Target, GSKIP domain-containing protein from Pichia: MSEVFCLKEYQFIVDNYTKLKYLEPLITKIELVKSDHSSSHLKVTWIEQVSERVFVDHEGWYVNPSEKYPTFEALAMKRSGGYHVKWGEALTERLNELDQLESD
Starting design, a nanobody (VHH): QVQLQESGGGLVQPGGSLRLSCAASGSTDNIDIMGWYRQDPGKGRELVALIFKSGMEMYAGSVKGRFTISRDNAKNTVYLEMSSLKPEDTAVYYCNAVRFLRGGGLAGFWGQGTQVTVSS

Folding the sequences together gives this model.
């Protein structure tokens, strides 16, 4: 998987959790860390206030390369109990918001 | 897009059981989550249960242990098995489907609702 493709995947995730109000509370902080000399990655601070380096390749998303997940969300639900709990609440709020916008 | 049709609502006594069904039609290959919500008049819809494409399930605390969500992929149908029903479970129950969009948004689809009434 090319470095350009991985950077696009990373930026997509950063954009979701920094630009979409309903996703912002699920993660304390997320940054793309670009490197000239090693693999680029995401630096993710979970709501538990623990920071981890998150990578993507053709097999999936991971913190530990021996345990890869098909989506960032699947990884996040495994790594952060708070993300798992708040995800359902965030979805519900967004759906209710969209329903009100469509009614008038 | 996606059309959702609920069925199975009705009147039941406290402690009784009901099974709600939600048949999905249209562009169902792209649905990431299906679920059940319930609503009292004048309030927003409240989450009851979700089922993800992966098979993962989530429940509201008030229904955990009493309600079970499931999916029949061959019929594109999601079910809510409700047991040990209480008067506070009385509501209009809506089926919901969610598709995640490129760019981080989502599209939500709703059924017309089915009334569940739990009364002596």
């Amino acid at each position: 998987m090319s470095e350009v493709f991985c950077l696009k995947e990373y930026q997509f995730i950063v954009d979701n959790y920094t630009k979409l109000k309903y996703l912002e509370p699920l993660i304390t902080k997320i940054e793309l860390v670009k490197s000239d000399h090693s693999s680029s990655h995401l630096k993710v601070t979970w709501i538990e206030q623990v920071s981890e380096r998150v990578f993507v390749d053709h097999e999936g998303w991971y913190v530990n390369p021996s345990e890869k997940y098909p989506t960032f969300e699947a990884l996040a639900m495994k790594r952060s109990g708070g993300y798992h709990v708040k995800w359902g609440e965030a979805l519900t709020e967004r759906l209710n918001e969209l329903d009100q916008l469509e009614s008038d | 897009q996606v059309q959702l049709q609920e069925s199975g609502g009705g009147l039941v006594q406290p402690g009784g059981s009901l099974r709600l069904s939600c048949a999905a039609s249209g562009s169902t290959d792209n649905i990431d989550i299906m679920g059940w919500y319930r609503q009292d008049p004048g309030k927003g819809r409240e989450l009851v249960a979700l089922i993800f494409k992966s098979g993962m399930e989530m429940y509201a605390g008030s229904v955990k242990g009493r309600f079970t969500i499931s999916r029949d992929n061959a019929k594109n149908t999601v079910y809510l098995e409700m047991s040990s029903l209480k008067p506070e479970d009385t509501a209009v129950y809506y089926c919901n489907a969610v598709r995640f969009l490129r760019g981080g948004g989502l599209a939500g689809f709703w059924g017309q609702g089915t009334q569940v009434t739990v009364s002596s």

Residues were numbered sequentially along each chain shown. The effects on binding are computed from modelled structures, as are the structures themselves, and none has been measured.

The site on the target was mostly helical. M77, W87, G88, L91, L95 and L98 gave it a largely nonpolar character, and E9, R94 and D99 placed charges around it. The loop residues L20, P70 and T71 lay at its borders. In the starting model, I33 in CDR1 packed against W87, while F52 and M56 in CDR2 reached M77, with F52 also touching W87. From CDR3, V98 met L91 and L95, F100 met W87, and L106 contacted Y22, R94 and L98. The backbone of G104 hydrogen-bonded to Y22. Framework residues also took part: Y37 hydrogen-bonded to T92 and packed against L95, R45 formed a salt bridge with D99, and W110 packed against L95. This design was the first parent.

The first variant carried L50R/N96D/G104N and was predicted to weaken binding. In the parent, L50 lay lightly against L91, N96 made slight contact with L95, and the backbone of G104 hydrogen-bonded to Y22. The variant's binding pose could not be modelled with confidence, so its new contacts cannot be read. A charged arginine near nonpolar L91 may have been unfavorable, but the three mutations were not separated. The parent was unchanged.

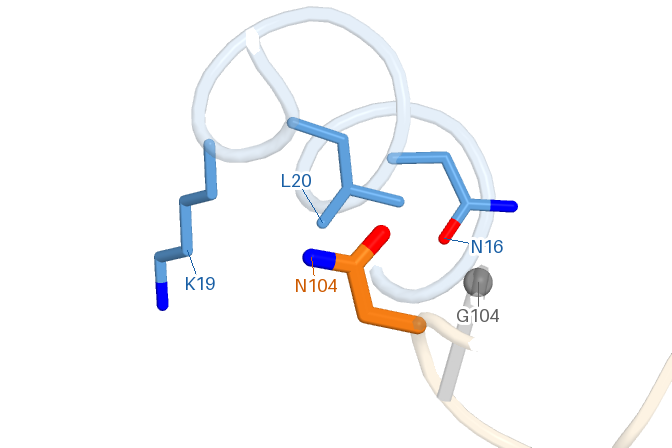
Close-up of G104N laid onto the parent's pose, with the old side chain in gray, the new one in orange and target residues N16, K19 and L20 in blue. Each close-up shows one of several predicted models, with close polar atoms joined by dashes; the text goes by what most predictions agree on, which may be fewer bonds.

The next variant, G104D/L106Y/G108S, was also predicted to weaken binding relative to the same parent. It altered the residue whose backbone bonded to Y22, the leucine packed against Y22, R94 and L98, and a glycine close to L95. Again the model gave no dependable placement. Tyrosine is larger and more polar than leucine, which may have suited the contact with L98 poorly, though either of the other mutations could have contributed. The parent was kept.

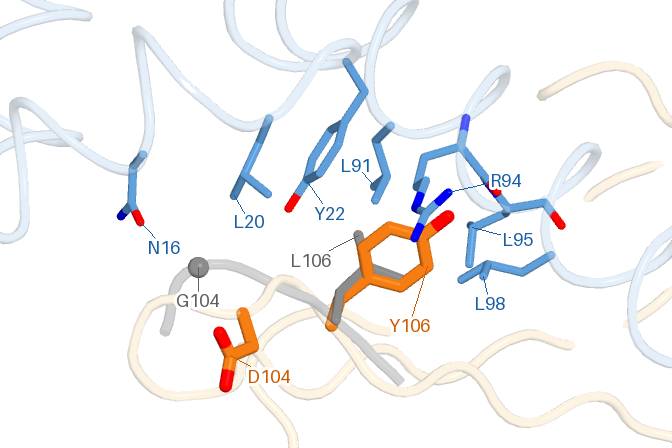
Close-up of L106Y and G104D laid onto the parent's pose, with Y22, R94, L95 and L98 among the target residues drawn.

I33V/L50I/L106W was predicted to weaken binding as well. All three parent residues were nonpolar: I33 packed against W87, L50 lay near L91, and L106 contacted Y22, R94 and L98. The replacements were nonpolar too, yet the variant's pose was uncertain. Tryptophan is much bulkier than leucine, so size at position 106 is one possible reason, but the combination does not isolate it. None of these mutations was carried forward.

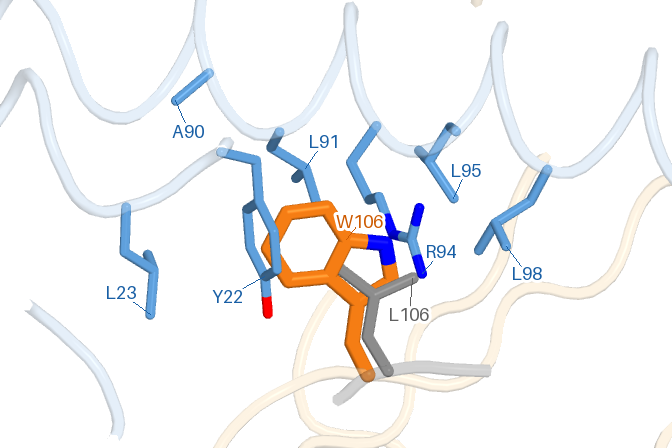
Close-up of L106W laid onto the parent's pose, with Y22, R94, L95 and L98 among the target residues drawn.

M56I, made alone, was predicted to leave binding essentially unchanged. M56 had packed against M77; I56 packed against A74 instead, and the framework residue L47 gained a contact with G88. Exchanging one nonpolar side chain for another probably preserved the general character of this contact. With no predicted gain, the parent retained M56.

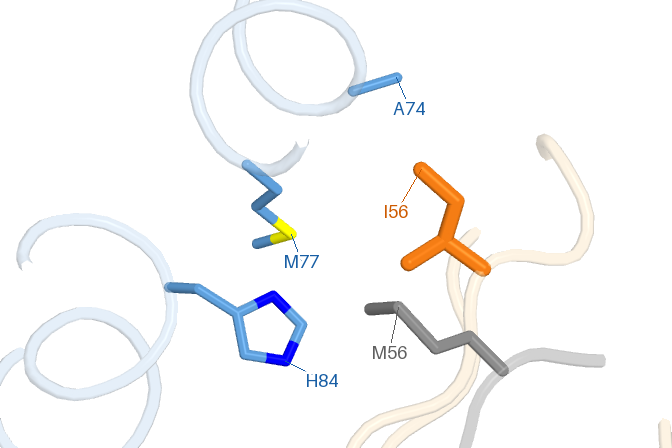
Close-up of M56I beside target residues A74, M77 and H84.

I33T/G103S was likewise predicted to have little effect on binding. Threonine is smaller and more polar than isoleucine, but T33 still packed against W87. At position 103, the parent's glycine lay close to F12, N16 and L20, whereas S103 had no lasting contact with the target. L47 again gained contact with G88. The retained packing against W87 may explain why the change at position 33 was tolerated. The parent still stood.

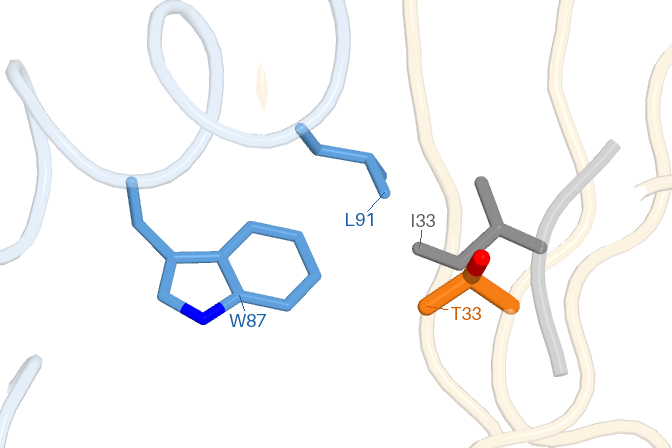
Close-up of I33T beside target residues W87 and L91.

I33V/F52L/G103S was predicted to strengthen binding. V33 made only light contact with W87 and L91, where I33 had packed against W87. L52 kept the contacts of F52 with M77 and W87 through a smaller, non-aromatic side chain, and S103 again lacked a steady target contact. Elsewhere, L47 and M58 packed against G88, and R102 formed a salt bridge with E9. That pairing of opposite charges may have contributed to the predicted gain, but the model does not show which mutation was responsible. All three were carried forward in a new parent.

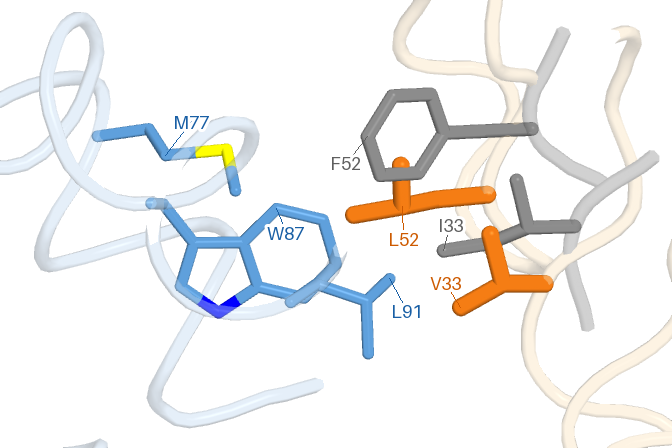
Close-up of F52L and I33V beside target residues M77, W87 and L91.

In that background, M56P/M58L was predicted to strengthen binding further. P56 contacted A74 as well as M77, the only one of the two that M56 had packed against. M58 had touched H84, W87 and G88; L58 kept the first two and reached M77 in place of G88. Nearby, S54 gained packing against P70 and T71 and a hydrogen bond to T71. There were losses too: the backbone bond from R45 to N96 and the contact of R102 with F12. The added CDR2 contacts may have outweighed these losses, although the two mutations were not tested apart. Both entered the parent.

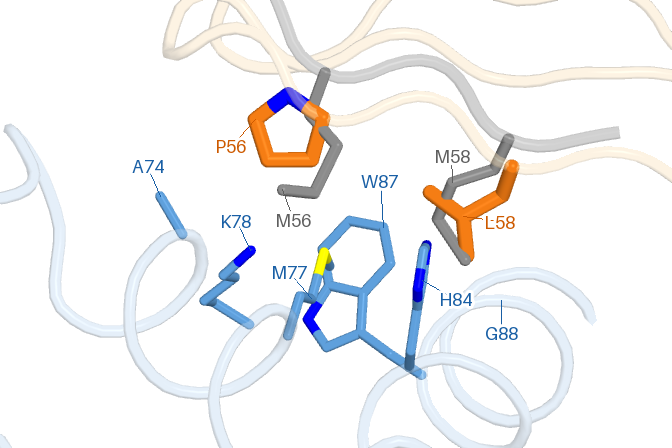
Close-up of M58L and M56P beside target residues A74, M77, H84, W87 and G88, among others.

A107D, a single mutation in CDR3, was predicted to strengthen binding. Neither A107 nor D107 had a steady contact with the target. The mutation replaced a small nonpolar side chain with a negatively charged one, but the modelled contacts do not explain the benefit. D107 was carried forward, and the parent now held V33, L52, P56, L58, S103 and D107.

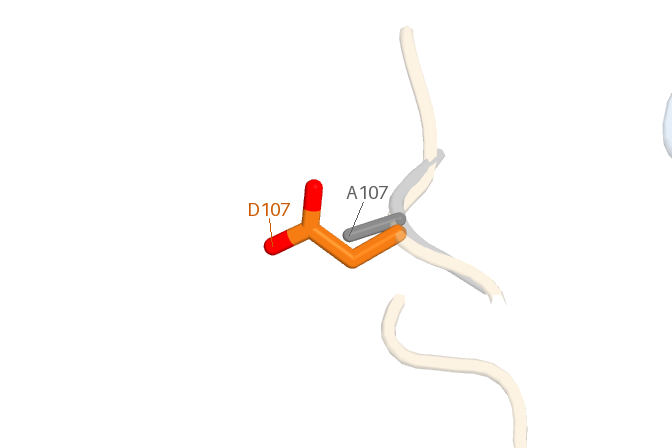
Close-up of A107D, with no target residue near enough to be drawn.

F100W/R102V/G104V was predicted to weaken binding sharply. W100 kept the parent's contacts with W87 and L91 and added Y22. V102 still packed against F12, but it could not keep the salt bridge that R102 had made with E9. V104 lay lightly against L20 and R94, where G104 had been near N16 and L20. The backbone of G105 gained a hydrogen bond to Y22, while L47 lost its contact with G88. Loss of the charge pairing at position 102 may have contributed, but the larger side chains at 100 and 104 changed at the same time. The parent was retained.

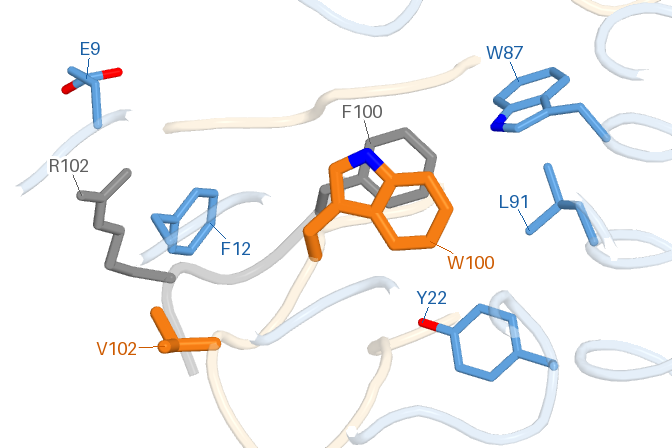
Close-up of F100W and R102V beside target residues E9, F12, Y22, W87 and L91.

S54D/L58F was also predicted to weaken binding sharply. D54 kept the hydrogen bond to T71 and the packing against P70, but lost the packing against T71. F58 remained against H84 and added V85 and G88, while giving up the contact L58 had made with W87. The larger aromatic ring may have fitted this part of the site less well, although the new charge at position 54 could also have mattered. Neither mutation was adopted.

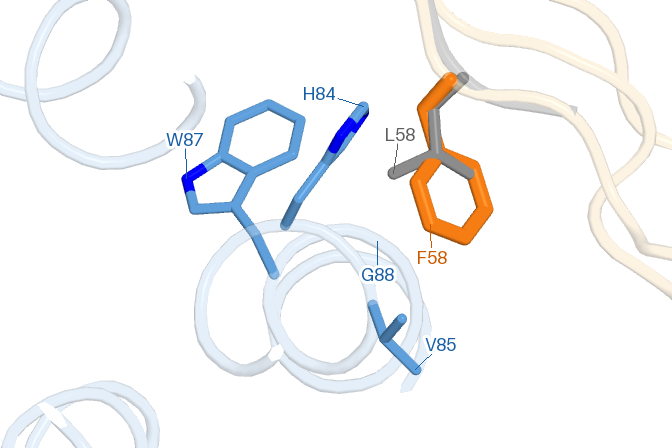
Close-up of L58F beside target residues H84, V85, W87 and G88.

L52G/F100G/L101Y was predicted to weaken binding sharply. In the parent, L52 packed against M77 and W87, F100 packed against W87 and L91, and L101 lay near F12. The model did not settle on a reliable pose for the variant. Glycine has no side chain beyond hydrogen, so the two glycine mutations removed substantial nonpolar surface, a likely contributor to the predicted loss. The share of each mutation remains unknown, and the parent did not change.

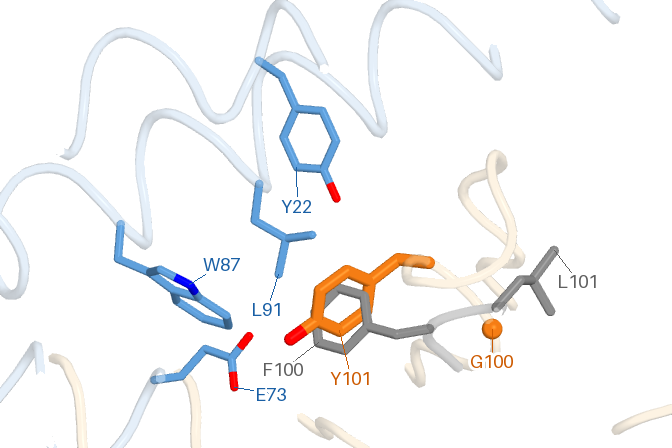
Close-up of L101Y and F100G laid onto the parent's pose, with target residues Y22, E73, W87 and L91 drawn.

L106A was predicted to weaken binding sharply on its own. L106 had packed against R94 and L98; A106 kept only a slight contact with L98. Because nothing else was mutated, the effect can be assigned to this position. The shorter side chain probably gave up nonpolar contact that the parent needed. L106 was kept.

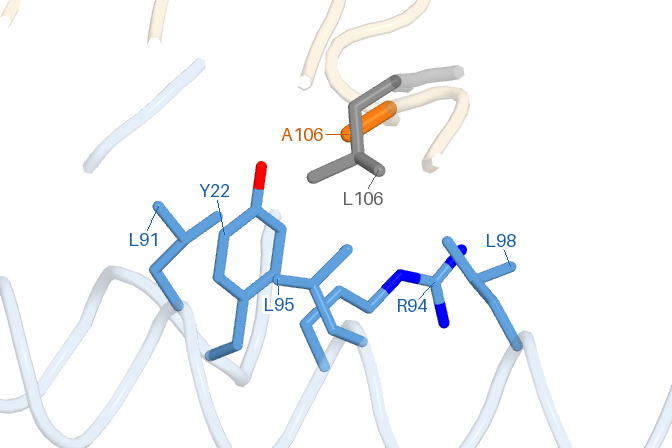
Close-up of L106A beside target residues Y22, L91, R94, L95 and L98.

L50W/L52I/S54T was predicted to weaken binding sharply. The parent's L50 packed against W87, L52 against M77 and W87, and S54 against P70 and T71, with a hydrogen bond to T71. No trustworthy arrangement emerged for the replacements. The bulk of tryptophan at position 50 may have been difficult to accommodate, but the neighboring mutations prevent a firm assignment. The parent kept all three original residues.

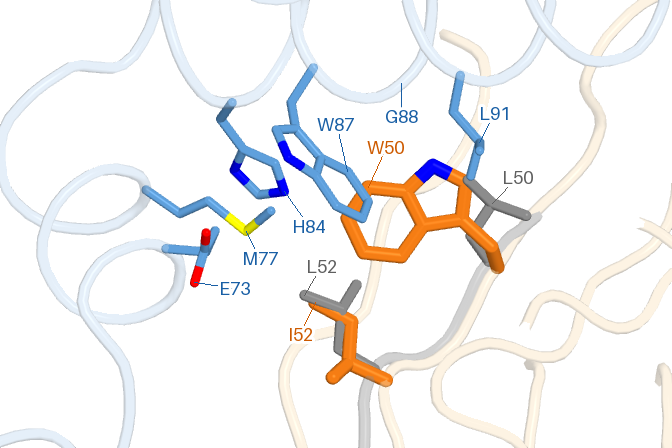
Close-up of L50W and L52I, with M77, H84, W87, G88 and L91 among the target residues drawn.

R102N, another single mutation, was predicted to weaken binding, though less drastically than L106A. R102 had formed a salt bridge with E9 and packed against F12. Asparagine is shorter and uncharged; N102 lost the salt bridge and kept only a light contact with F12. Loss of the charge pairing is a plausible reason for the decline. R102 stayed in the parent.

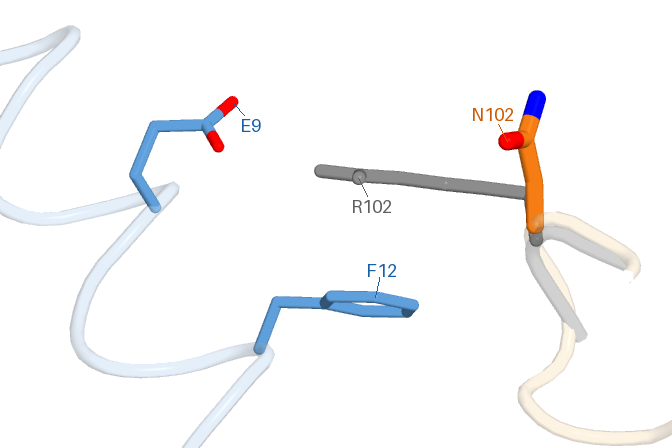
Close-up of R102N beside target residues E9 and F12.

L52M/V98F/F100P was predicted to weaken binding sharply. M52 kept the contacts with M77 and W87 and added E73, and F98 still packed against L91 and L95. P100, however, had no steady target contact, whereas F100 had packed against W87 and L91. New contacts appeared from L50 to L91 and from the backbones of G105 and L106 to N16 and Y22, respectively. S54 lost its contacts with T71, and L58 lost H84. Removing the aromatic side chain at position 100 may have been costly, but its effect was not isolated. The parent remained in place.

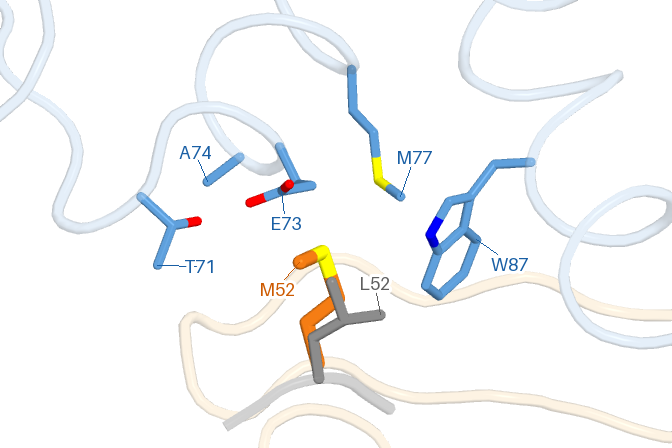
Close-up of L52M beside target residues T71, E73, A74, M77 and W87.

E57Q/G104S was predicted to weaken binding. Q57 preserved the backbone hydrogen bond to H84 while removing the negative charge of E57. S104 made a hydrogen bond to N16 and packed against L20, where G104 had only approached those residues. The contacts therefore looked at least as numerous as before and do not explain the decline. Neither mutation was carried forward.

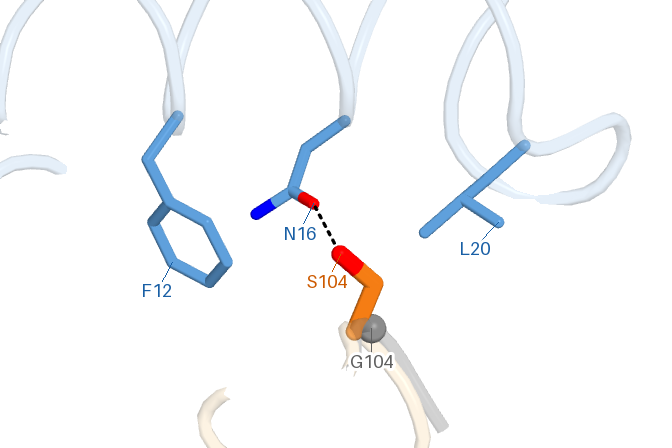
Close-up of G104S beside target residues F12, N16 and L20.

L50D/P56T/R102K was predicted to weaken binding sharply. In the parent, L50 packed against W87, P56 against A74 and M77, and R102 against F12 while pairing with E9. The variant's pose was too uncertain to show whether K102, which retained the positive charge, still met E9. An aspartate beside W87 would replace nonpolar contact with charge, a possible source of the loss, but the other two mutations were inseparable from it. The parent was unchanged.

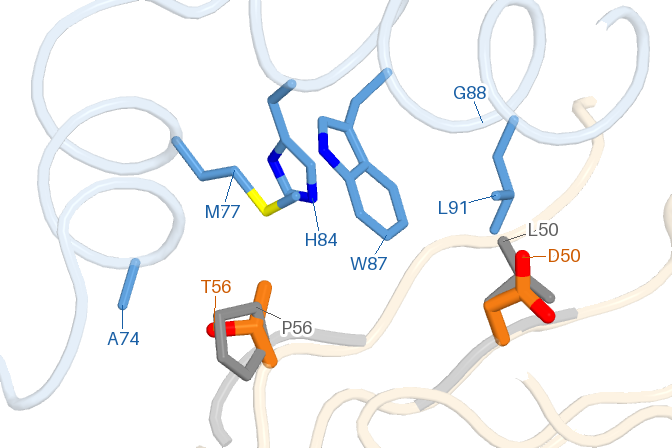
Close-up of L50D and P56T laid onto the parent's pose, with A74, M77, W87 and L91 among the target residues drawn.

E57K/F100S/G108L was predicted to weaken binding sharply. The parent's E57 made a backbone hydrogen bond to H84, F100 packed against W87 and L91, and G108 lay near L95. None of the replacements could be placed reliably. Serine is small and polar, so losing the nonpolar ring of F100 may have contributed, alongside the charge reversal at 57 and the added bulk at 108. The parent stood.

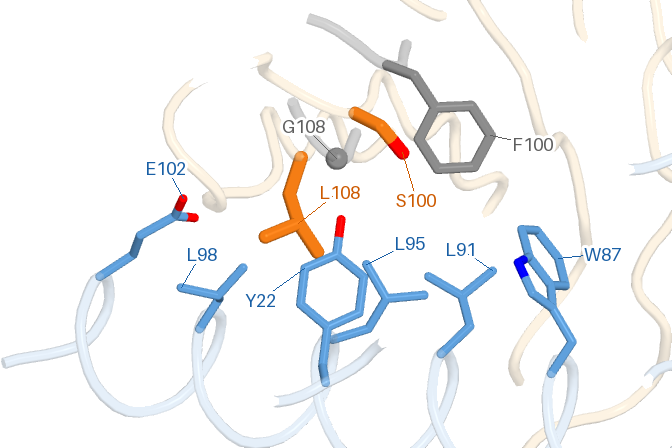
Close-up of G108L and F100S, with Y22, W87, L91, L95 and L98 among the target residues drawn.

The best design overall was therefore the parent that carried I33V/F52L/M56P/M58L/G103S/A107D. Its interface was modelled with confidence, and it was predicted to bind far more strongly than the starting design.

Final design: QVQLQESGGGLVQPGGSLRLSCAASGSTDNIDVMGWYRQDPGKGRELVALILKSGPELYAGSVKGRFTISRDNAKNTVYLEMSSLKPEDTAVYYCNAVRFLRSGGLDGFWGQGTQVTVSS

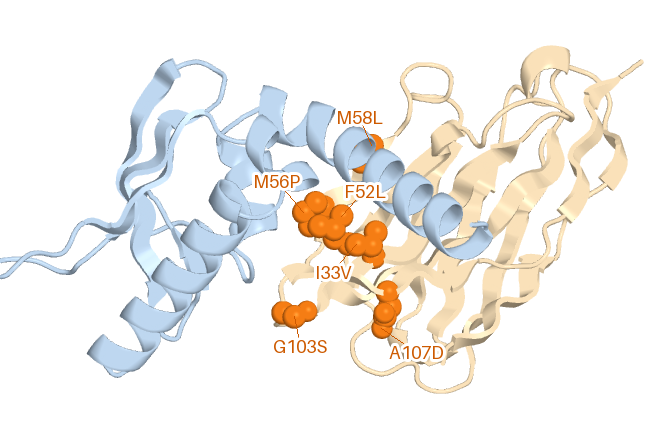
The whole final complex, with the target in pale blue, the binder in pale orange and the side chains that differ from the start shown as orange spheres.

The predictions favored a binder that covers the target's M77, W87, L91, L95 and L98 with well-sized nonpolar side chains. The clearest single position was 106, where leucine was preferred and alanine alone was predicted to be very costly; tyrosine and tryptophan also appeared only in weaker combinations. Phenylalanine at 100 and leucine at 50 looked worth keeping, since every variant that changed either was predicted to be weaker, but neither position was isolated. V98, against L91 and L95, is supported only by its contacts and one weaker combination.

In CDR2, leucine at 52 and 58 and proline at 56 belonged to the improved designs and faced A74, M77, H84 and W87. Position 56 also accepted methionine or isoleucine about equally in the starting background. Serine at 54 suited the edge formed by P70 and T71, while aspartate and threonine there occurred only in weaker combinations. Position 33 was more permissive: valine was present in the best design, and threonine was tolerated alongside S103.

Among charged residues, R102 was the best supported. Its pairing with E9 was lost in R102N, a single mutation predicted to weaken binding. The framework contacts of R45 with D99, Y37 with T92 and L95, and W110 with L95 persisted in the final model, but their importance was not tested by mutation. D107 was favored without a contact to explain it.

The predictions advise against trimming L106, removing the charge at 102, or placing charge or extra bulk at 50. They also favor leaving G104 as glycine: asparagine, aspartate, valine and serine all appeared in weaker variants, even when serine gained contacts, although other mutations were always present. More contacts alone were not a reliable guide to stronger predicted binding.